Substitutions in a minibinder against Cas2

The target is the bacterial CRISPR-associated endoribonuclease Cas2.

Target sequence: MTQLQCSKRIFVYDEFIAEERRKYLVVVIYDIVDNRRRAAFAKYLKGFGVRVQKSAFECILPSSKYEKLIKGIPKLIGKEDQIRVYKLTSNADIRAWGTVDLVEEEEVVIL

Starting binder sequence: SFSLREKEGYINLFSNIAIGEVRAGMPKSQVDDLLAVFKHVLRGTPELQRVVERARRIIARLDSPEDIVRELQRAHREGLRIVRRLIRAQ

Folding the sequences together gives this model.
Amino acid sequence: MTQLQCSKRIFVYDEFIAEERRKYLVVVIYDIVDNRRRAAFAKYLKGFGVRVQKSAFECILPSSKYEKLIKGIPKLIGKEDQIRVYKLTSNADIRAWGTVDLVEEEEVVIL
Amino acid sequence: SFSLREKEGYINLFSNIAIGEVRAGMPKSQVDDLLAVFKHVLRGTPELQRVVERARRIIARLDSPEDIVRELQRAHREGLRIVRRLIRAQ
Repeated sequence: MTQLQCSKRIFVYDEFIAEERRKYLVVVIYDIVDNRRRAAFAKYLKGFGVRVQKSAFECILPSSKYEKLIKGIPKLIGKEDQIRVYKLTSNADIRAWGTVDLVEEEEVVIL
Repeated sequence: SFSLREKEGYINLFSNIAIGEVRAGMPKSQVDDLLAVFKHVLRGTPELQRVVERARRIIARLDSPEDIVRELQRAHREGLRIVRRLIRAQ
């Protein structure tokens, strides 16, 4: 089963922080079609963070747990599912599954 | 609960992400999910949470991506104004 994975970066601001001490706000948004698969995915995410909406979780994770979270997603989802994972600190790294083939150019928004 | 300085940073990040995702075709239901997480991030600062909640209600009635982006930009400016005022008052 092949899943389309997209990476998108939103470049906002650079910050110099020791990587090993850094924790990230990690947001997971999903639309999983199958009820059984959706319940299992939510149970998986409860090991990382808290549910804040029906299909949305907030997690606060060091890099090692973030990578563990990412590694476990492909085996829990089907071809028709959509998942987005945002890793946030002073910039954003976005991981998505099920997003259709268009990878937009990175955009910097300065206010 | 995050500090006001952290919340200011998240106001910028969430606004940029939401605007980018709307322009990339994200469905409104997922935009709302993103904003719900953002509201939770702002817990402990009710005035900021109200800005996000108002934006969620307005967006629910909008259909065009351009109008949704415009509302996200308005909410972004309002949120920044509020958080900066609150920081100065510390």

Every structure and every effect of a sequence change described here is a computed prediction, not a measurement.

The first mutant changes aspartate 33 to asparagine, in the binder's second helix, and is predicted to boost binding. Aspartate lies against the target's Ile29. Asparagine keeps that contact, adds one with Ala56 and hydrogen bonds to the target's Gln53. A neutral amide of the same size probably suits these nonpolar neighbors better than a charge, and it can donate a hydrogen bond as well as accept one. This mutant becomes the template, the design on which further substitutions are made.

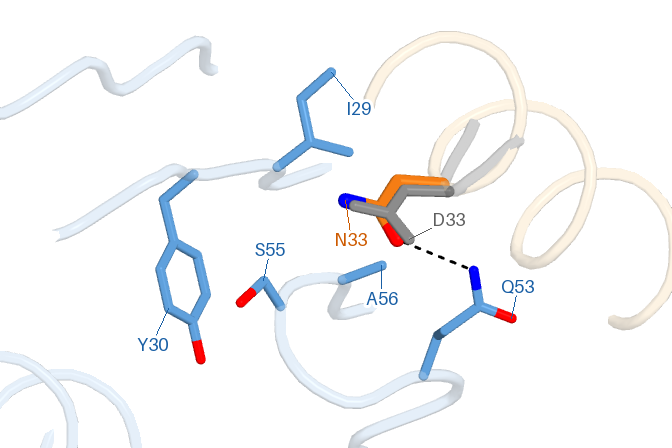
Aspartate 33 to asparagine beside target Ile29, Gln53 and Ala56, with the old side chain gray, the new one orange and target residues blue. In every panel, a dashed line is a polar contact in that particular model; the text counts only contacts that most of the models share.

Changing glutamate 21 to tyrosine and aspartate 32 to asparagine brings a large predicted loss, and no reliable bound structure emerges. In the template, Glu21 of the first helix forms a salt bridge with the target's Arg84 and a hydrogen bond with its Tyr86, while Asp32 of the second helix hydrogen bonds to its Gln53. Tyrosine cannot replace the salt bridge, but either substitution could be responsible.

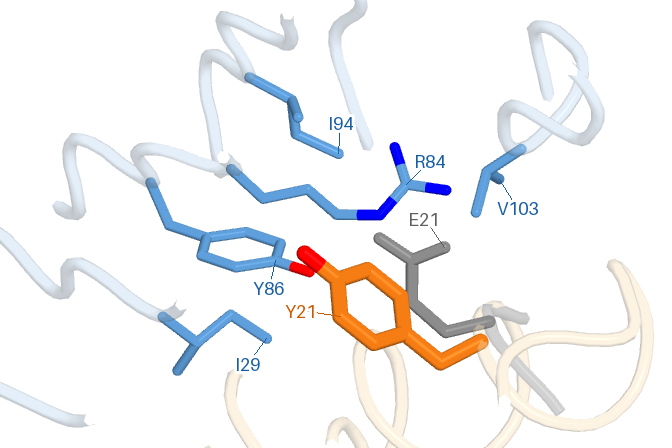
Glutamate 21 to tyrosine, overlaid on the template's pose near target Arg84 and Tyr86.

With arginine 5 changed to valine and asparagine 33 to methionine, the binder is far less likely to bind, by the model, and its placement is uncertain. Arg5, in the first helix, has no lasting target contact. Methionine lacks the amide that bonds to the target's Gln53, a plausible cause, although an effect of Val5 cannot be excluded.

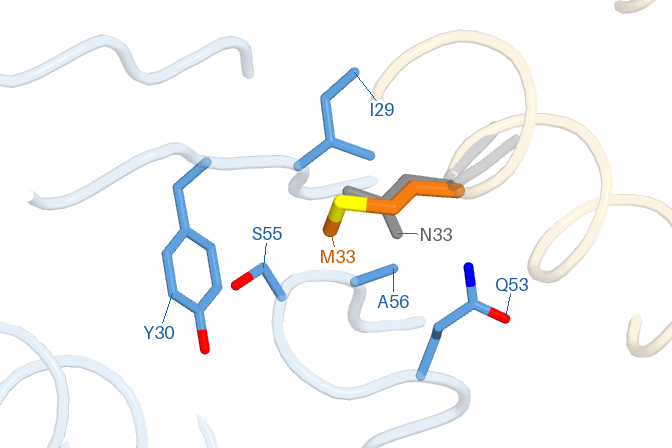
Asparagine 33 to methionine, overlaid on the template's pose near target Ile29, Gln53 and Ala56.

The next mutant changes phenylalanine 2 to arginine and leucine 13 to tyrosine, and predicted binding is reduced. Near the binder's amino terminus, Phe2 only grazes the target, whereas arginine forms a salt bridge with its Glu58. In the first helix, tyrosine gives up leucine's contacts with target Val12 and Asn91, keeps Leu88, meets the target's own Tyr13 and hydrogen bonds to the backbone of its Thr89 and Ser90. These new bonds do not explain the loss, which cannot be assigned to either substitution.

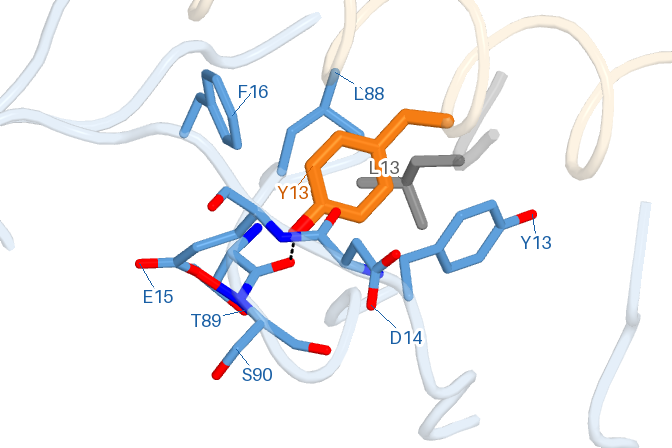
Leucine 13 to tyrosine among target Tyr13, Leu88, Thr89 and Ser90.

Asparagine 33 to tyrosine, on its own, is predicted to diminish binding. The ring touches the target's Ile29, Gln53 and Ser55 but makes no hydrogen bond to Gln53, and the binder's Asp32 loses its bond to that residue too. A larger side chain apparently cannot make up for these polar interactions.

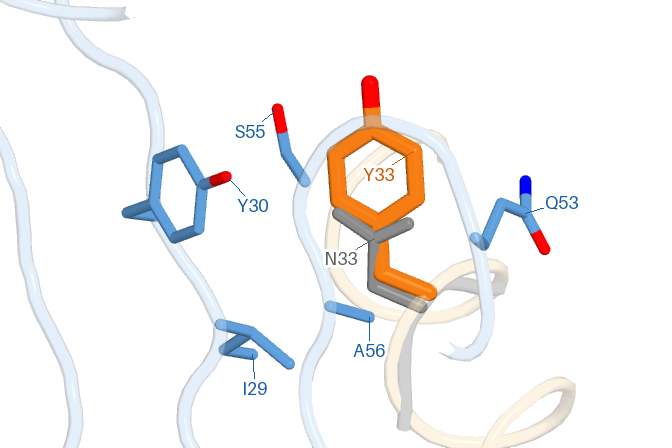
Asparagine 33 to tyrosine beside target Ile29, Gln53 and Ser55.

Changing valine 37 to tryptophan sharply reduces predicted binding and leaves no dependable model of the complex. From the second helix, valine fits against Val27, Val52 and Ala56 on the target's strands. Tryptophan is also hydrophobic, but its double ring is probably too large for a site where helix and sheet approach so closely.

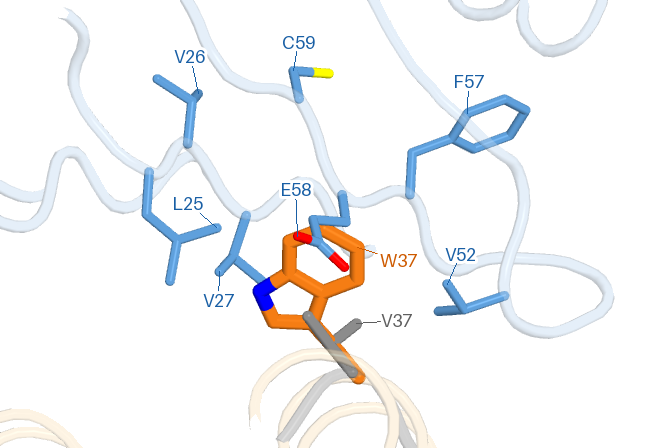
Valine 37 to tryptophan, overlaid on the template's pose near target Val27, Val52 and Glu58.

Alanine 36 to tyrosine, one position earlier in that helix, gives a large predicted loss. Alanine rests on the target's Gln53, and tyrosine reaches Val52 as well. However, the binder's Asp32 loses its bond to Gln53, and Asn33 leaves the target's Ile29 and Ala56. The ring seems to act as a wedge, gaining a contact at its neighbors' expense.

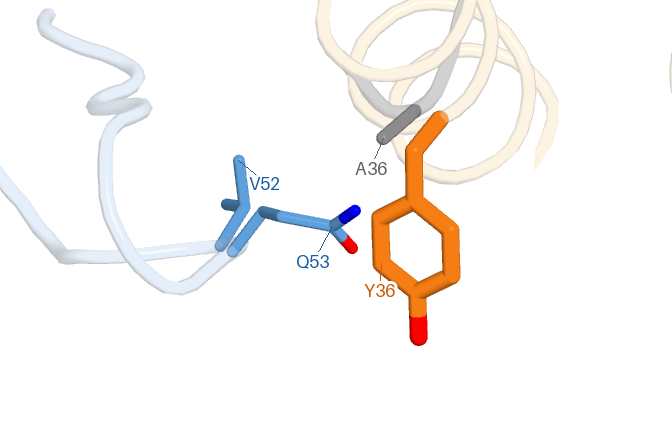
Alanine 36 to tyrosine beside target Val52 and Gln53.

When leucine 13 goes to tyrosine and alanine 24 also goes to tyrosine, both in the first helix, the model finds binding much less likely. The ring at 13 again meets the target's Tyr13 and bonds to the Thr89 backbone, this time losing all of leucine's original partners. Ala24 scarcely reaches the target, while its replacement contacts Arg9 and hydrogen bonds to Glu107 there. The added contacts leave the loss unexplained. Both mutants with tyrosine at 13 fare poorly, but neither tests it alone.

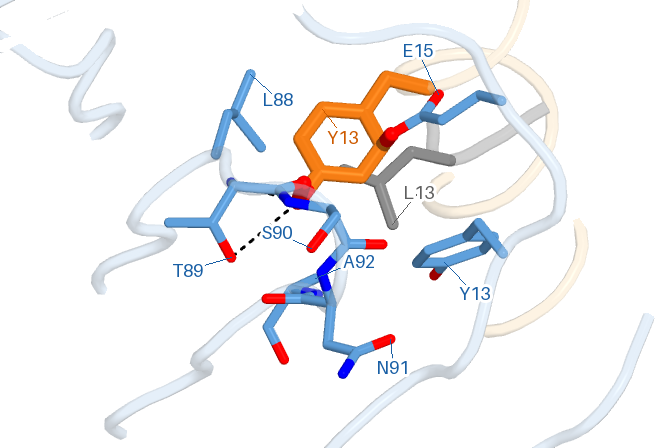
Leucine 13 to tyrosine near target Tyr13, Thr89 and Ser90.

Replacing asparagine 33 with valine is predicted to diminish binding. Valine touches the target's Ile29 and Gln53, but its side chain cannot hydrogen bond. The binder shifts, its Asp32 loses the bond to Gln53, and its Leu13 and Met26 part from target Asn91 and Ile29, respectively. Small size alone is evidently insufficient at 33, which points again to the amide.

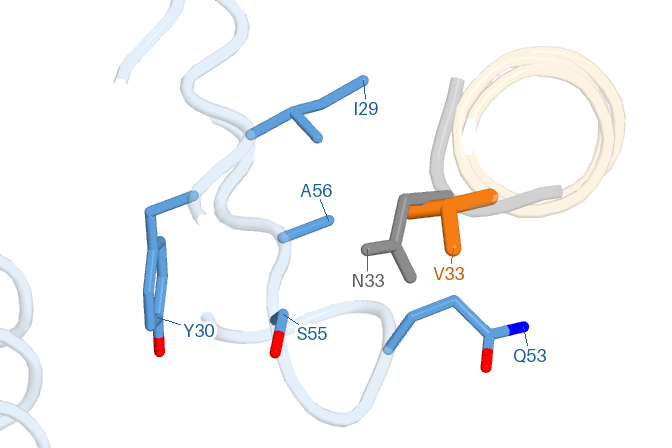
Asparagine 33 to valine beside target Ile29, Gln53 and Ala56.

Glutamine 30 to proline, combined with aspartate 32 to glutamate, greatly reduces predicted binding, and the complex cannot be modelled with confidence. In the template, these second-helix residues hydrogen bond to the target's Tyr30 backbone and Gln53, respectively. Proline removes the first bond and may distort the helix, while the longer glutamate may misplace the carboxylate needed for the second. Their effects cannot be separated.

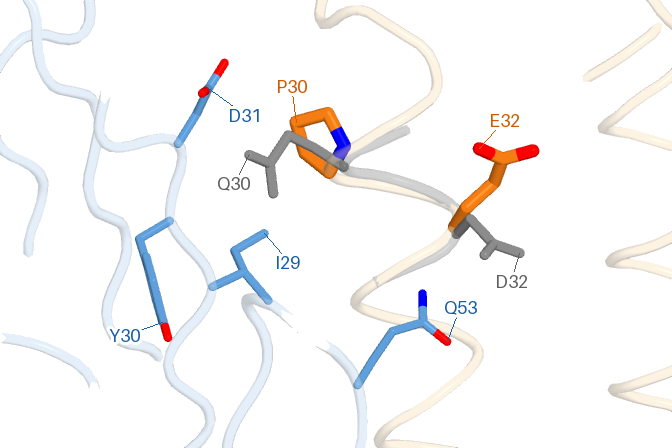
Glutamine 30 to proline and aspartate 32 to glutamate, overlaid on the template's pose near target Tyr30 and Gln53.

Aspartate 32 to glycine makes the design less likely to bind, by the model. Glycine has no lasting contact with the target, and Gln53 loses its hydrogen bonds not only to this position but also to the binder's Asn33 and to Arg56 of the third helix. Aspartate appears to organize a small polar network, though glycine's flexibility may also loosen the helix.

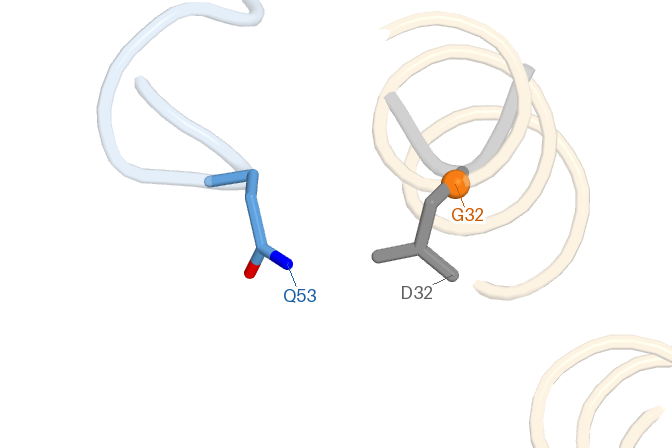
Aspartate 32 to glycine beside target Gln53.

Leucine 13 to glutamine yields a predicted gain. Glutamine gives up the target's Val12 and Asn91, stays against Leu88, and both touches Thr89 and hydrogen bonds to its backbone. Nearby, the binder's Ile17 trades target Ala92 for Leu88. Tyrosine also bonds to this backbone, so the advantage may lie in reaching the loop with a slender, flexible side chain. The mutant, carrying Gln13 and Asn33, becomes the template.

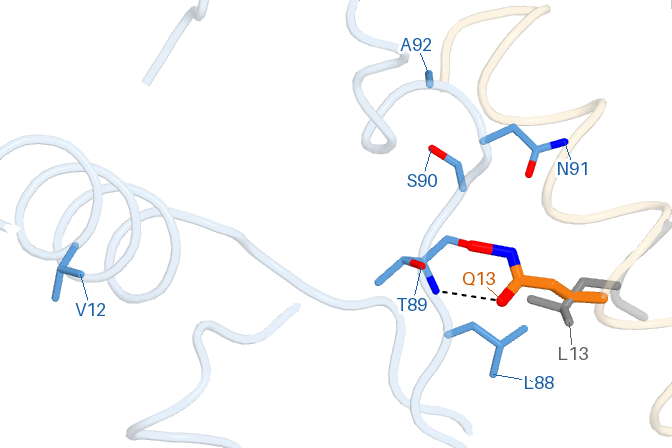
Leucine 13 to glutamine beside target Leu88, Thr89 and Asn91.

Changing glycine 9 to alanine and glutamine 30 to isoleucine causes a large predicted loss. Position 9, in the first helix, has no stable target contact with either residue, and position 30 makes only marginal ones. Elsewhere, binder Met26, Asp32 and Val37 lose their interactions with target Ile29, Gln53 and Ala56, respectively. An indirect change in how the second helix sits is possible, but neither substitution can be singled out.

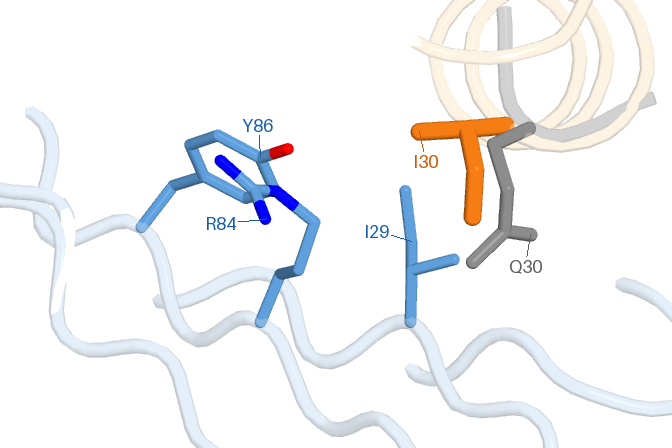
Glutamine 30 to isoleucine near target Ile29, Arg84 and Tyr86, with the template overlaid on the new pose.

For tyrosine 10 to asparagine together with valine 37 to proline, predicted binding falls steeply, with no trustworthy bound arrangement. Tyr10, in the first helix, normally covers the target's Leu25 and Leu88, which the small, polar asparagine is poorly suited to do. Proline would probably disrupt the second helix where it meets the target's Val27 and Val52. Either change might suffice.

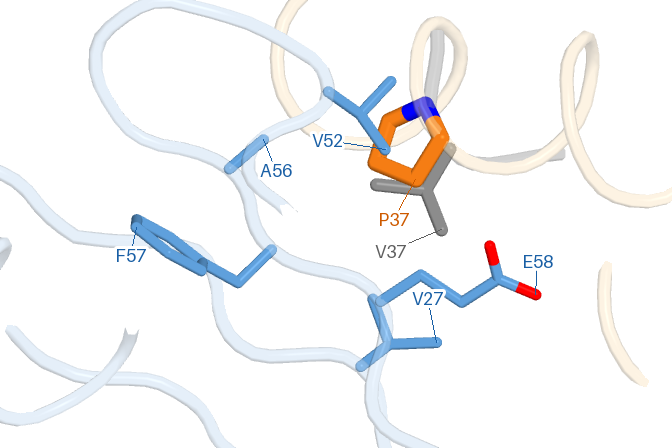
Valine 37 to proline, overlaid on the template's pose near target Val27, Val52 and Ala56.

Alanine 24 to serine leaves predicted binding essentially unchanged. Alanine has no consistent target contact, serine touches the target's Val103, and the binder's Ile17 regains target Ala92. This peripheral position seems to tolerate a small hydroxyl without profiting from it, and the template is kept.

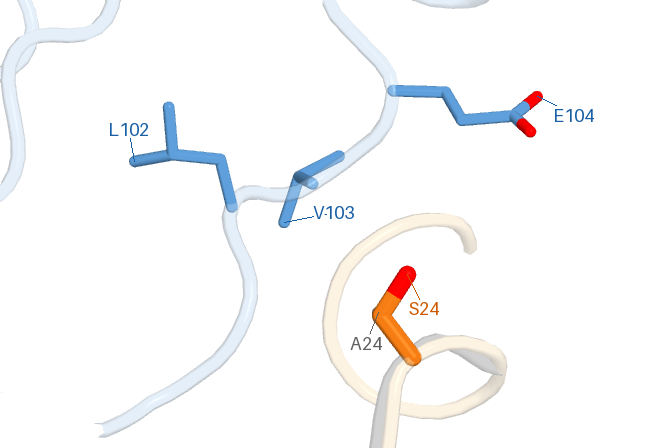
Alanine 24 to serine near target Leu102, Val103 and Glu104, with the template overlaid on the new pose.

Arginine 43 to tyrosine, in the loop after the second helix, is predicted to diminish binding. Arginine forms a salt bridge with the target's Glu58, whereas tyrosine finds no lasting partner. The long, positively charged side chain therefore appears useful even from a loop.

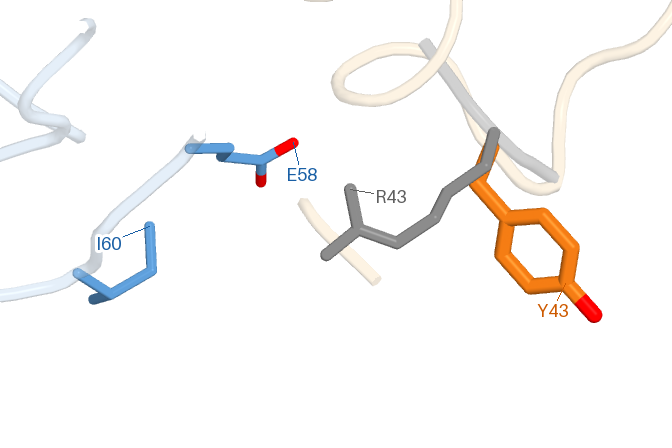
Arginine 43 to tyrosine near target Glu58 and Ile60.

Alanine 24 to serine is then paired with phenylalanine 38 to leucine, and predicted binding is improved. Neither position holds a steady target contact before or after, and binder Gln13, Met26 and Val37 actually lose contacts with target Leu88, Ile29 and Ala56, respectively. The interface thus offers no explanation. Since serine alone is neutral, the gain probably comes from Leu38 or from the pairing, perhaps through the second helix's packing within the binder. Both substitutions enter the template.

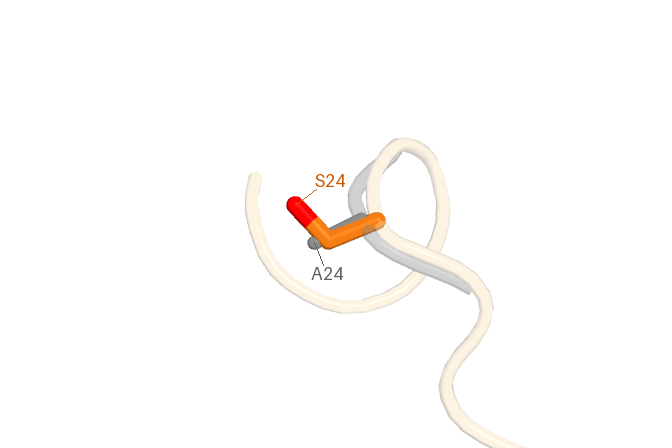
Alanine 24 to serine, with no target residue near enough to be drawn.

Glutamate 6 to lysine, early in the first helix, makes no appreciable difference to predicted binding. Both side chains lie against the target's Ser90, although the binder's Tyr10 loses its contact with target Leu88. Charge seems to matter little at this edge, and the template retains glutamate.

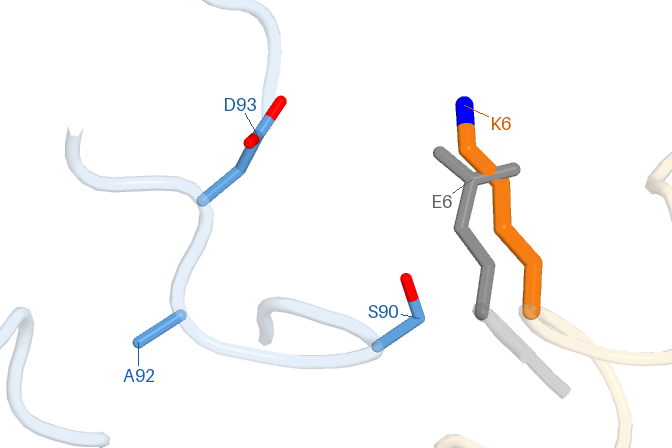
Glutamate 6 to lysine near target Ser90, Ala92 and Asp93.

The best design overall carries leucine 13 to glutamine, alanine 24 to serine, phenylalanine 38 to leucine and aspartate 33 to asparagine. By the model, it is far more likely to bind than the starting design, and its interface is predicted with confidence.

Final binder sequence: SFSLREKEGYINQFSNIAIGEVRSGMPKSQVDNLLAVLKHVLRGTPELQRVVERARRIIARLDSPEDIVRELQRAHREGLRIVRRLIRAQ

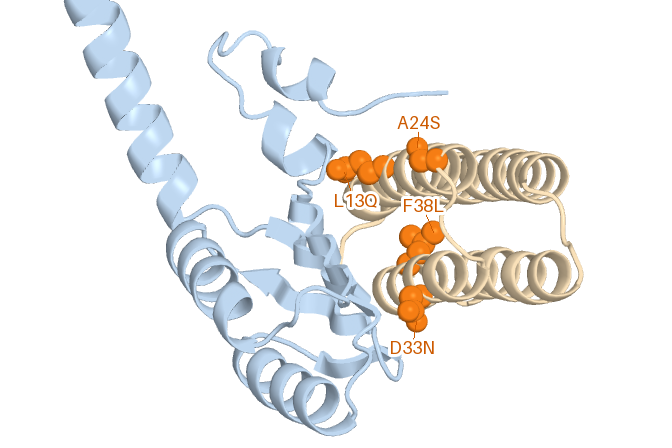
The final complex, with the target pale blue, the binder pale orange and side chains that differ from the start as orange spheres.

Against Cas2, the predictions favor two helices that lay closely fitting hydrophobic side chains across the target's strands. Binder Tyr10 and Phe14 cover target Leu25 and Leu88, Ile17 and Leu34 meet Tyr86, and Val41 meets Leu25, though of these binder residues only Tyr10 is varied, and never alone. The evidence is more direct for a compact valine at 37 against target Val27 and Val52, and a small alanine at 36 against Gln53.

Around this patch, the predictions favor well-placed polar groups: aspartate at 32 and asparagine at 33 for the target's Gln53, glutamine at 13 for its Thr89 backbone, and arginine at 43 for its Glu58. Glutamate at 21, facing target Arg84 and Tyr86, and glutamine at 30, facing its Tyr30 backbone, also look worth keeping, though both are changed only in double mutants. Leucine at 38 appears to help indirectly, while 6 tolerates a charge reversal and 24 a serine. The predictions disfavor bulky rings at 33, 36 and 37, the loss of hydrogen bonds to Gln53, and probably proline in the second helix. Extra contacts alone do not foretell a predicted gain.